Substitutions in a nanobody against a bacterial nuclear transport factor 2 family protein

The starting design was a nanobody modelled against a bacterial protein of the nuclear transport factor 2 family, with its CDR3 loop lying across a target helix and the neighboring strands. No experiment backs the structures or binding outcomes described here; all are predictions.

Target sequence: MTELAEVPAAVAIAVTRLYARQSRLIDEGDAPGWAATFTADGVFDSPSYPEPAVGTAALVRFAEDFRASCARTATRLRHVVTTVDVLPAPAAAGDPDRVVAHAYLQIVATPAGEESRLVRLTTLTDELVRDDAAPHGWRVARRRVRRDDQNHLTENPTQQGASA

Starting nanobody, numbered sequentially rather than by an antibody scheme: QVQLQESGGGLVQPGGSLRLSCAASGSSVKGATVGWYRQAPGKQREPVAISNRKGIETYAEPVKGRFTISRDNAQNKVYLQMNSLKPEDTAVYYCWLWILERLSDSWGQGTQVTVSS

Backbone model:
């Protein structure tokens, strides 16, 4: 994959700003706001959970459950998204209103009275679509998360991405 | 994959004692945050006793001085010693475990404690 077309710099910046906003929204407990950074039929697919979250209602419930767990454990979690690489959608699609982004997602946890610790390093592969109504012009249509601490020899990683 | 099974509940007279036990499998209780929650009929589930990863214990105000949480790392168990029981302690008691590195919690199925004269 060494022959990669580039997206305009403005698109790369917009996606990076979307990720920054998205991370603050879930970390600060704004579940509807976080869900709105996805398309209405958006998919969040992570191996840390048994099933993907599909659609706005499921995404809201996901973010609400995340916040409730943090409150219950007196633990502050931060989503730290870095190393954002935004590429055109595959040439077979040919749609200038779609991009694919790759990024690292780190989860840093700070339990009350303890030091901050990096507890998870993952990679994100996102399909994003242009949406002029979105604050930065883009929404996540599908997010696939892969954890670095996962066993790569699981039976069918795409079948049950959240099972590990 | 983490499974928690409570035992030791039952019927007891006011002033009596019970010791709840929670057997964990699929994860270690060592280095985890562990706790006990309870839910009385018609009420929300509430924390009773929590021991954090450093072993610092926090108790709900109504149970301070009467209840003691402990753990046995070798047997992978968590306990709740309940003394001087009162009718208002009547509830289903749930074992709870949180693993920071997995960002996940687990719940037992609950054990009934009934305090009545």
């Amino acid at each position: 994959m060494t022959e990669l077309a580039e997206v305009p710099a403005a698109v790369a910046i917009a996606v990076t700003r979307l990720y920054a906003r998205q991370s603050r929204l879930i970390d600060e407990g704004d579940a509807p706001g976080w869900a709105a950074t996805f398309t209405a039929d958006g998919v969040f697919d992570s191996p840390s959970y048994p099933e993907p979250a599909v659609g706005t209602a499921a995404l809201v419930r996901f973010a609400e459950d995340f916040r409730a767990s943090c409150a219950r454990t007196a633990t502050r979690l931060r989503h730290v998204v870095t190393t954002v690489d935004v590429l055109p959608a595959p040439a077979a699609a040919g749609d200038p209103d779609r991009v694919v982004a790759h990024a690292y997602l780190q989860i840093v946890a700070t339990p009350a009275g303890e030091e901050s610790r990096l507890v998870r390093l993952t990679t994100l592969t996102d399909e994003l679509v242009r949406d002029d109504a979105a604050p930065h012009g883009w929404r996540v249509a599908r997010r696939r998360v892969r954890r670095d601490d996962q066993n790569h020899l699981t039976e069918n990683p795409t079948q049950q991405g959240a099972s590990a | 994959q983490v499974q928690l099974q409570e035992s030791g509940g039952g019927l007891v007279q006011p002033g009596g004692s019970l010791r709840l036990s929670c057997a964990a499998s699929g994860s270690s209780v060592k280095g985890a945050t562990v706790g006990w929650y309870r839910q009385a009929p018609g009420k929300q589930r509430e924390p009773v006793a929590i021991s954090n990863r450093k072993g610092i214990e926090t108790y709900a105000e109504p149970v301070k001085g009467r209840f003691t949480i402990s753990r046995d790392n070798a047997q992978n168990k968590v306990y709740l010693q309940m003394n001087s029981l009162k009718p208002e302690d009547t509830a289903v008691y749930y074992c709870w475990l949180w693993i920071l590195e997995r960002l996940s919690d687990s719940w037992g199925q609950g054990t009934q404690v009934t305090v009545s004269s």

The nanobody's Tyr37, Trp96, Trp98, Asp105 and Trp107 gathered around the target's helical Arg72 and Thr73, while its Leu100 and Leu103 rested on the strands. Its Arg53 and Glu101 formed salt bridges with the target's Glu114 and Arg117, respectively. Each design was compared with the baseline, meaning the best design so far, and all substitutions were in the nanobody.

The first design combined Trp96→Tyr and Leu100→Trp in CDR3. Trp96 had packed against the target's Arg72 and Thr73, and Leu100 against Pro111, Arg117 and Val119. With both substitutions, the modelled complex seemed more loosely bound. It had no reliable pose, and either the smaller ring at 96 or the extra bulk at 100 could have been responsible.

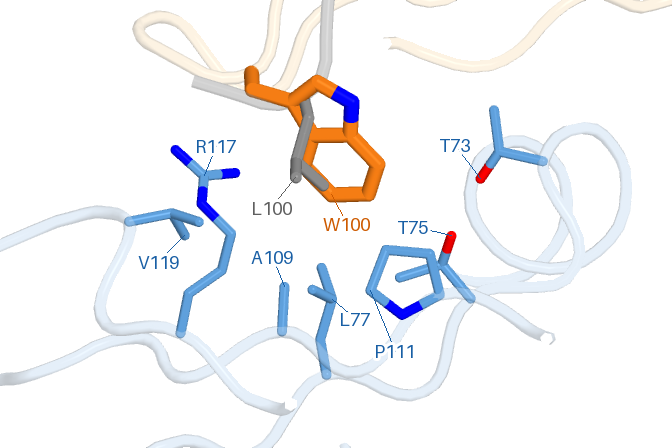
Leu100→Trp near the target's Pro111, Arg117 and Val119, with the old side chain gray, the new one orange and target residues blue. Throughout, dashed lines are the polar contacts of just the one model drawn; the discussion ignores those that don't recur across predictions.

Arg53→Lys altered a CDR2 residue that paired with the target's Glu114 while lying near the like-charged Arg117. Our model estimated that it diminished binding. The nanobody's placement became uncertain. Lysine kept the charge, so arginine's longer reach and broad hydrogen-bonding tip may have mattered.

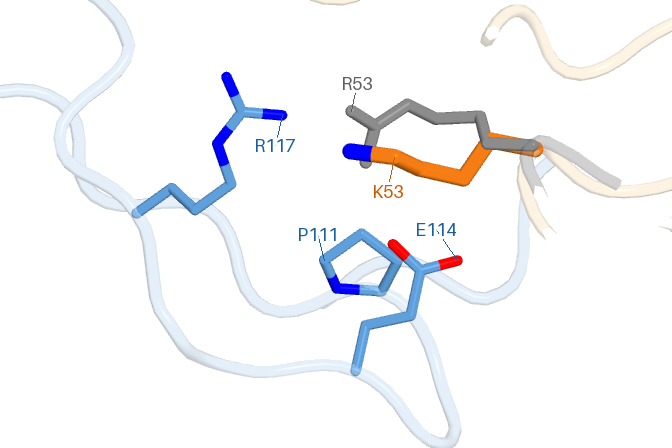
Arg53→Lys near the target's Pro111, Glu114 and Arg117.

Lys30→Ser in CDR1 and Asn52→Tyr in CDR2 replaced residues that had no consistent contact with the target. This nanobody was expected to bind more avidly than the baseline, and took its place. Tyr52 hydrogen-bonded to the backbone of the target's Arg72 and packed against Thr73 and Ala74, although the nanobody's Trp107 lost touch with Arg72. Ser30 made no lasting contact, which suggested that the new ring supplied the gain, but the substitutions were not tested separately.

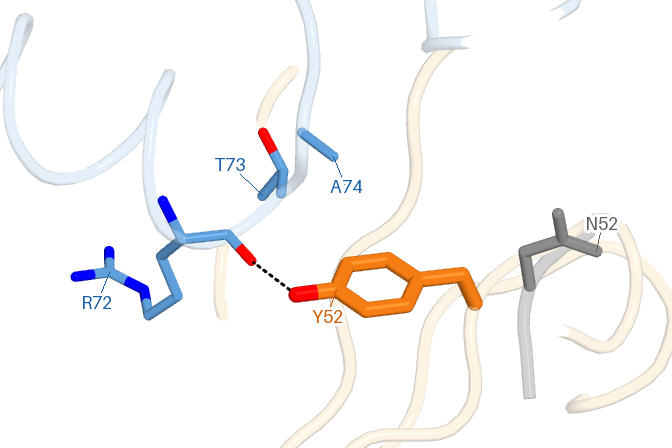
Asn52→Tyr beside the target's Arg72, Thr73 and Ala74.

Leu100→Trp was then made alone. In the new baseline, the leucine touched the target's Ala109 as well as Pro111, Arg117 and Val119. The predicted effect on binding was a large reduction. No dependable pose emerged, perhaps because tryptophan was too bulky for this patch.

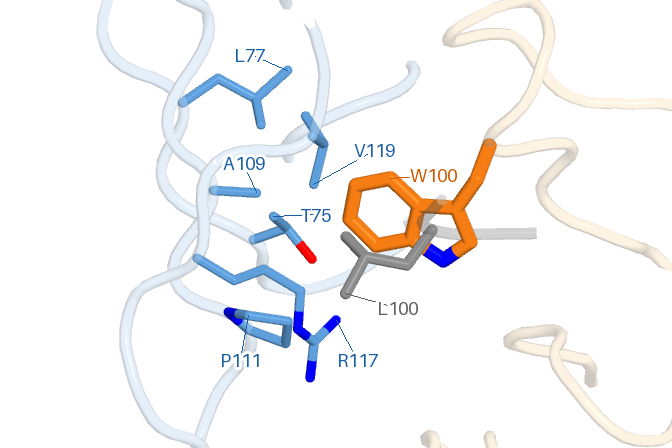
Leu100→Trp among the target's Ala109, Pro111, Arg117 and Val119.

Leu100→Ala cut the same side chain back to a methyl group. The computed complex seemed much more loosely bound, again without a settled pose. Alanine probably left the patch uncovered. Together with the tryptophan result, this suggested a need for a medium-sized hydrophobic residue.

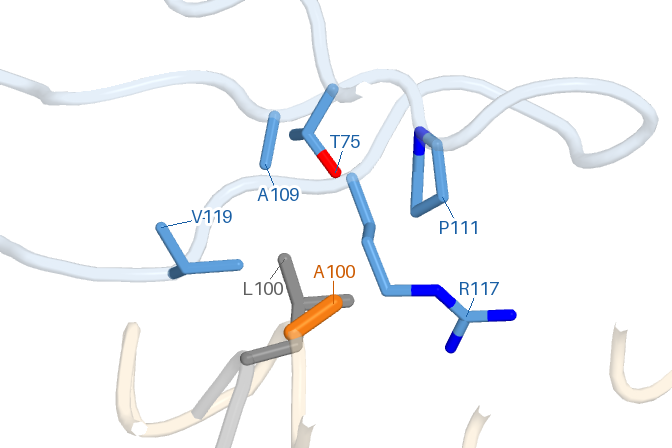
Leu100→Ala among the target's Ala109, Pro111, Arg117 and Val119.

Leu103→Val shortened the other CDR3 leucine, which packed against the target's Leu77, Ile107, Val119 and Arg120. Our model estimated that it sharply diminished binding, and could not place the nanobody with confidence. Valine is also hydrophobic, but it branches close to the backbone and probably could not reach across this surface.

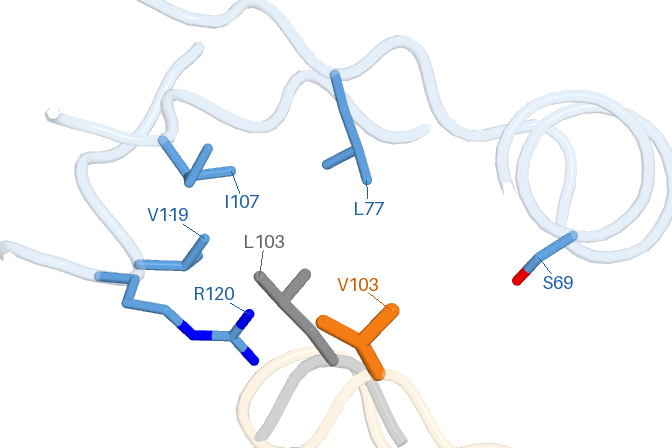
Leu103→Val facing the target's Leu77, Ile107, Val119 and Arg120.

The next design paired Tyr52→Arg with Leu103→Thr, replacing the ring beside the target's Arg72, Thr73 and Ala74 and the leucine on its strands. It was expected to bind far less avidly than the baseline. Its pose was unresolved. A positive charge near Arg72 and a short polar residue on a hydrophobic patch were both plausible causes.

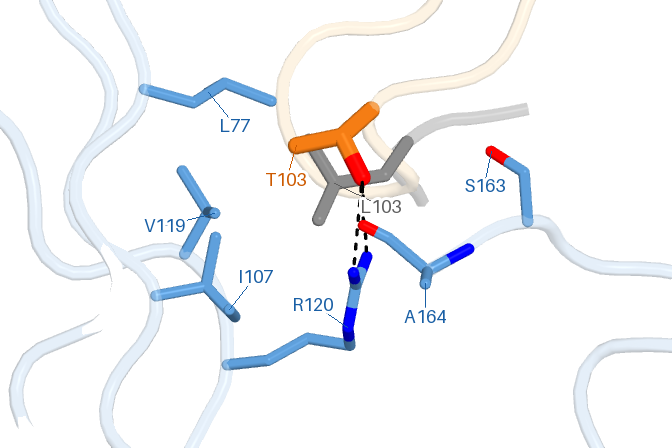
Leu103→Thr near the target's Leu77, Ile107, Val119 and Arg120.

Asp105→Glu lengthened a CDR3 side chain that formed a salt bridge with the target's Arg72. The predicted effect on binding was an improvement, and this design became the baseline. Glu105 kept the bridge, hydrogen-bonded to Ser69 and packed against Thr73, so the extra methylene apparently let it reach more of the helix. Elsewhere in the nanobody, Trp107 regained Arg72, while Tyr52 lost its backbone hydrogen bond and its contact with Thr73.

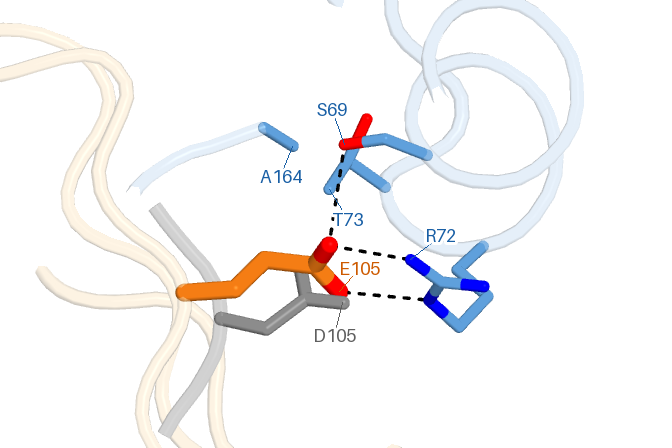
Asp105→Glu beside the target's Ser69, Arg72 and Thr73.

Trp98→Ala and Leu103→Ile came together in CDR3. Trp98 had rested on the target's Thr73, and Leu103 on Leu77, Ile107, Val119 and Arg120. With this pair, the modelled complex seemed more loosely bound. Ala98 only grazed Thr73 and Ile103 no longer reached Leu77, although the nanobody's Leu100 picked up a contact with Ala109. Either loss of packing could have explained the result.

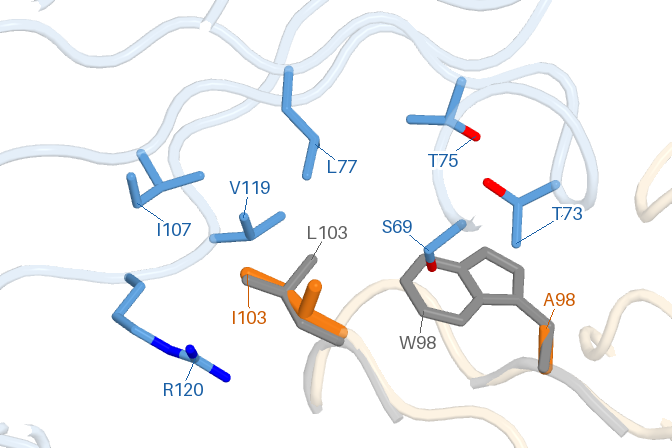
Trp98→Ala and Leu103→Ile near the target's Thr73, Leu77, Ile107, Val119 and Arg120.

Arg102→Glu reversed the charge of a CDR3 residue that made a backbone hydrogen bond with the target's Arg120. Our model estimated that it left binding about the same, and the baseline was kept. Glu102 made the same bond and gained no salt bridge. A main-chain interaction can survive a change of side chain, which probably explained the tolerance.

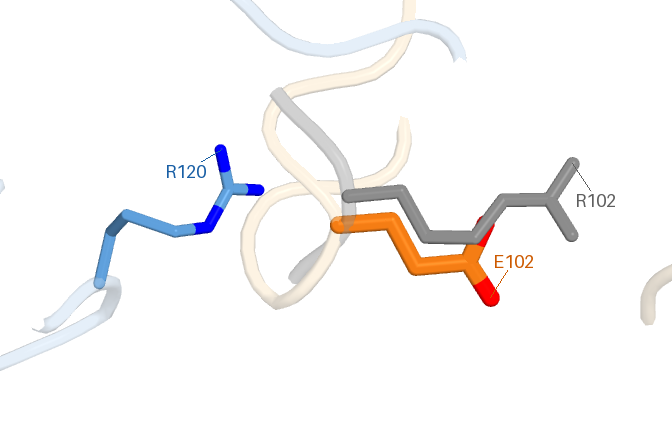
Arg102→Glu beside the target's Arg120.

Tyr52→Trp was combined with Glu105→His. The tyrosine by then touched only the target's Ala74, while the glutamate engaged Ser69, Arg72 and Thr73. This nanobody was expected to bind far less avidly than the baseline. No trustworthy pose was found. Histidine removed the negative charge that paired with Arg72, but this design alone could not separate that loss from the larger ring at 52.

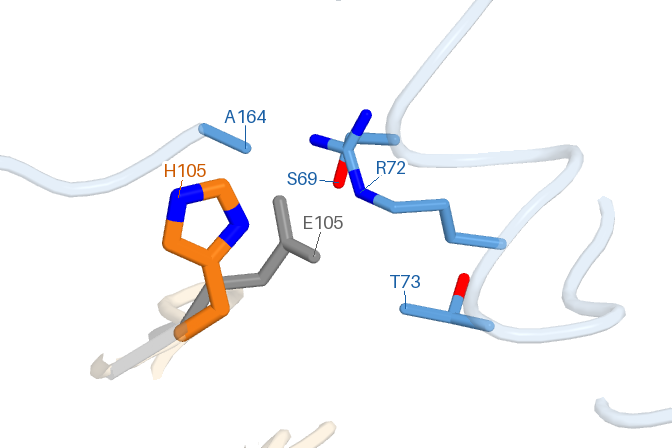
Glu105→His laid onto the baseline's pose, near the target's Ser69, Arg72 and Thr73.

Tyr52→Val exchanged the ring on the target's Ala74 for a small branched side chain. The predicted effect on binding was a large reduction. The pose became uncertain, possibly because valine could not reach the target, although the tyrosine's modest contact did not fully explain so large an effect.

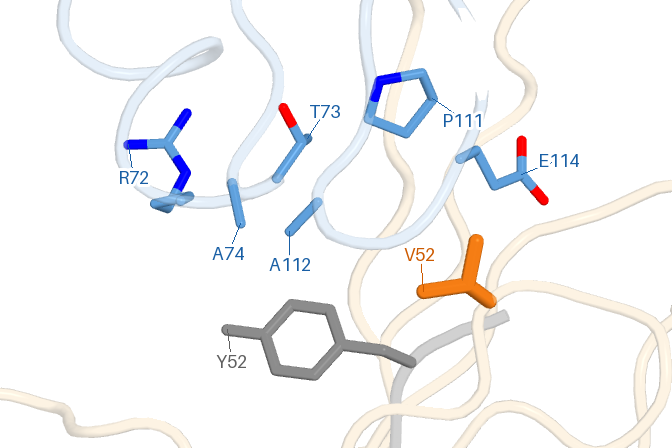
Tyr52→Val near the target's Arg72, Thr73 and Ala74.

Trp96→Tyr and Leu103→Thr were tried next, replacing the tryptophan on the target's Arg72 and Thr73 and the leucine on its strands. The computed complex seemed much more loosely bound. Tyr96 kept Arg72 but lost Thr73, which the nanobody's Tyr52 now touched. Thr103 lost Ile107 and gained a hydrogen bond to Arg120. That bond apparently did not make up for the packing given up in this design.

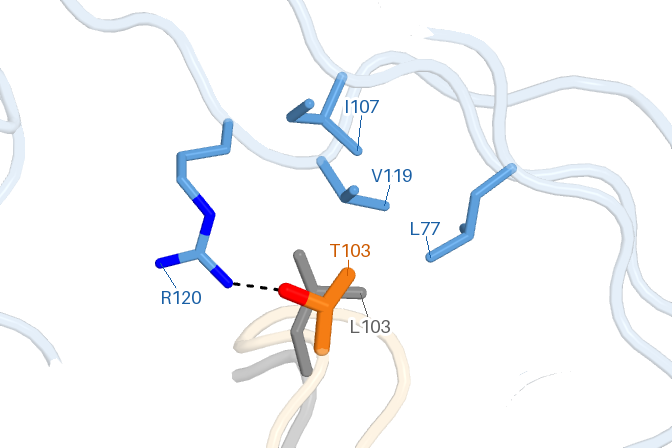
Leu103→Thr facing the target's Leu77, Ile107, Val119 and Arg120.

Arg102→Leu and Leu103→Met changed both the residue hydrogen-bonded to the target's Arg120 and its neighbor on the hydrophobic patch. Our model estimated that the pair diminished binding. Leu102 preserved the backbone bond, whereas Met103 held Ile107, Val119 and Arg120 but missed Leu77. Since position 102 had tolerated glutamate, methionine's fit was the likelier cause, though it was not isolated.

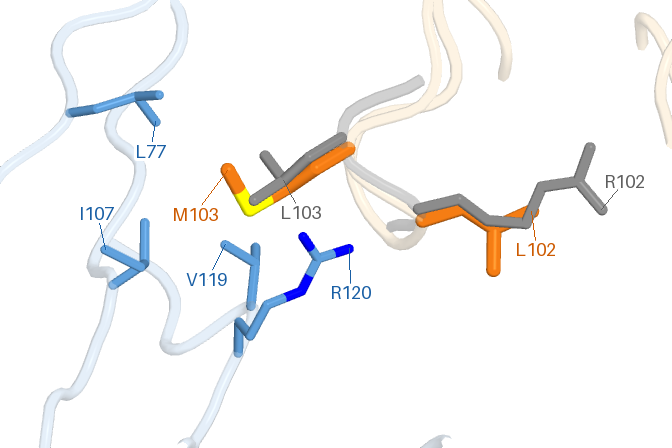
Arg102→Leu and Leu103→Met near the target's Leu77, Ile107, Val119 and Arg120.

Tyr52→Trp was then made alone, enlarging the ring on the target's Ala74. This nanobody was expected to bind more avidly than the baseline, and replaced it. Trp52 covered both Thr73 and Ala74, probably because its broader ring spanned the end of the helix and the adjoining loop. That pointed to Glu105→His as the harmful member of the earlier pair.

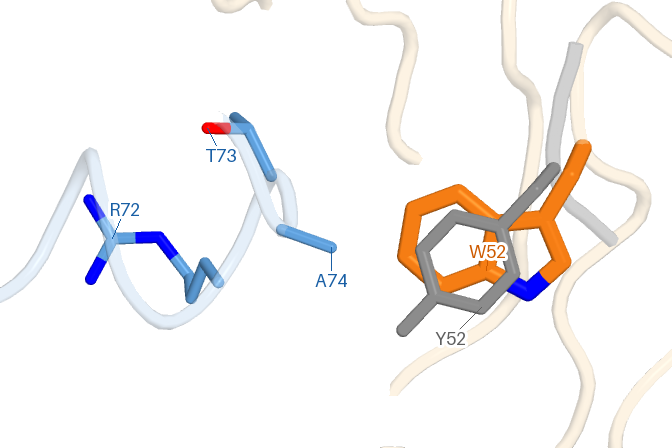
Tyr52→Trp beside the target's Arg72, Thr73 and Ala74.

Trp96→Asp and Glu101→Asp were combined in CDR3. Trp96 had packed against the target's Arg72 and Thr73, while Glu101 lay against Arg117 and formed a salt bridge with it. The predicted effect on binding was a large reduction, and no clear pose remained. Aspartate removed the aromatic surface at 96 and may have been too short at 101, so either could have contributed.

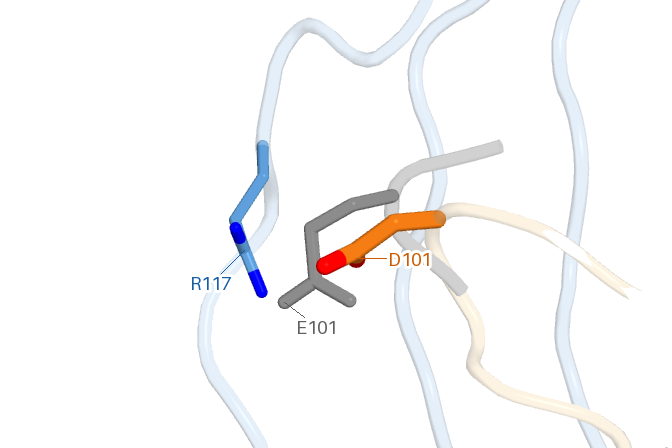
Glu101→Asp laid onto the baseline's pose, beside the target's Arg117.

The best design overall carried Lys30→Ser, Asn52→Trp (by way of tyrosine) and Asp105→Glu. It had a confidently modelled interface and was predicted to bind far better than the starting design.

Its sequence was: QVQLQESGGGLVQPGGSLRLSCAASGSSVSGATVGWYRQAPGKQREPVAISWRKGIETYAEPVKGRFTISRDNAQNKVYLQMNSLKPEDTAVYYCWLWILERLSESWGQGTQVTVSS

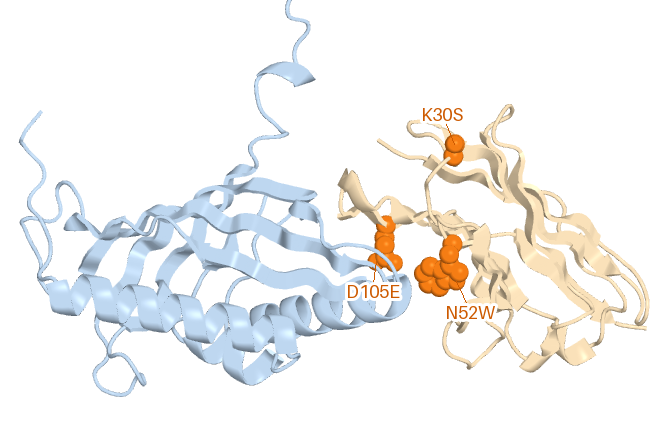
The whole final complex, with the target pale blue, the nanobody pale orange and side chains that differ from the start shown as orange spheres.

Around the target's helix, the predictions favored a large aromatic at nanobody position 52, best of all tryptophan, and glutamate at 105 to pair with Arg72 and reach Ser69. They also supported keeping Trp96 and Trp98, although these were only replaced alongside other residues. On the strands they favored leucine at both 100 and 103: larger and smaller residues fared poorly at 100, and every replacement at 103 came in a design predicted to bind more weakly. Arg53 was preferred to lysine opposite the target's Glu114, and Glu101 seemed worth keeping opposite Arg117, while position 102 tolerated a charge reversal. The changes to avoid, by these predictions, were resizing the leucines, shrinking the aromatics and removing the negative charge beside the target's Arg72.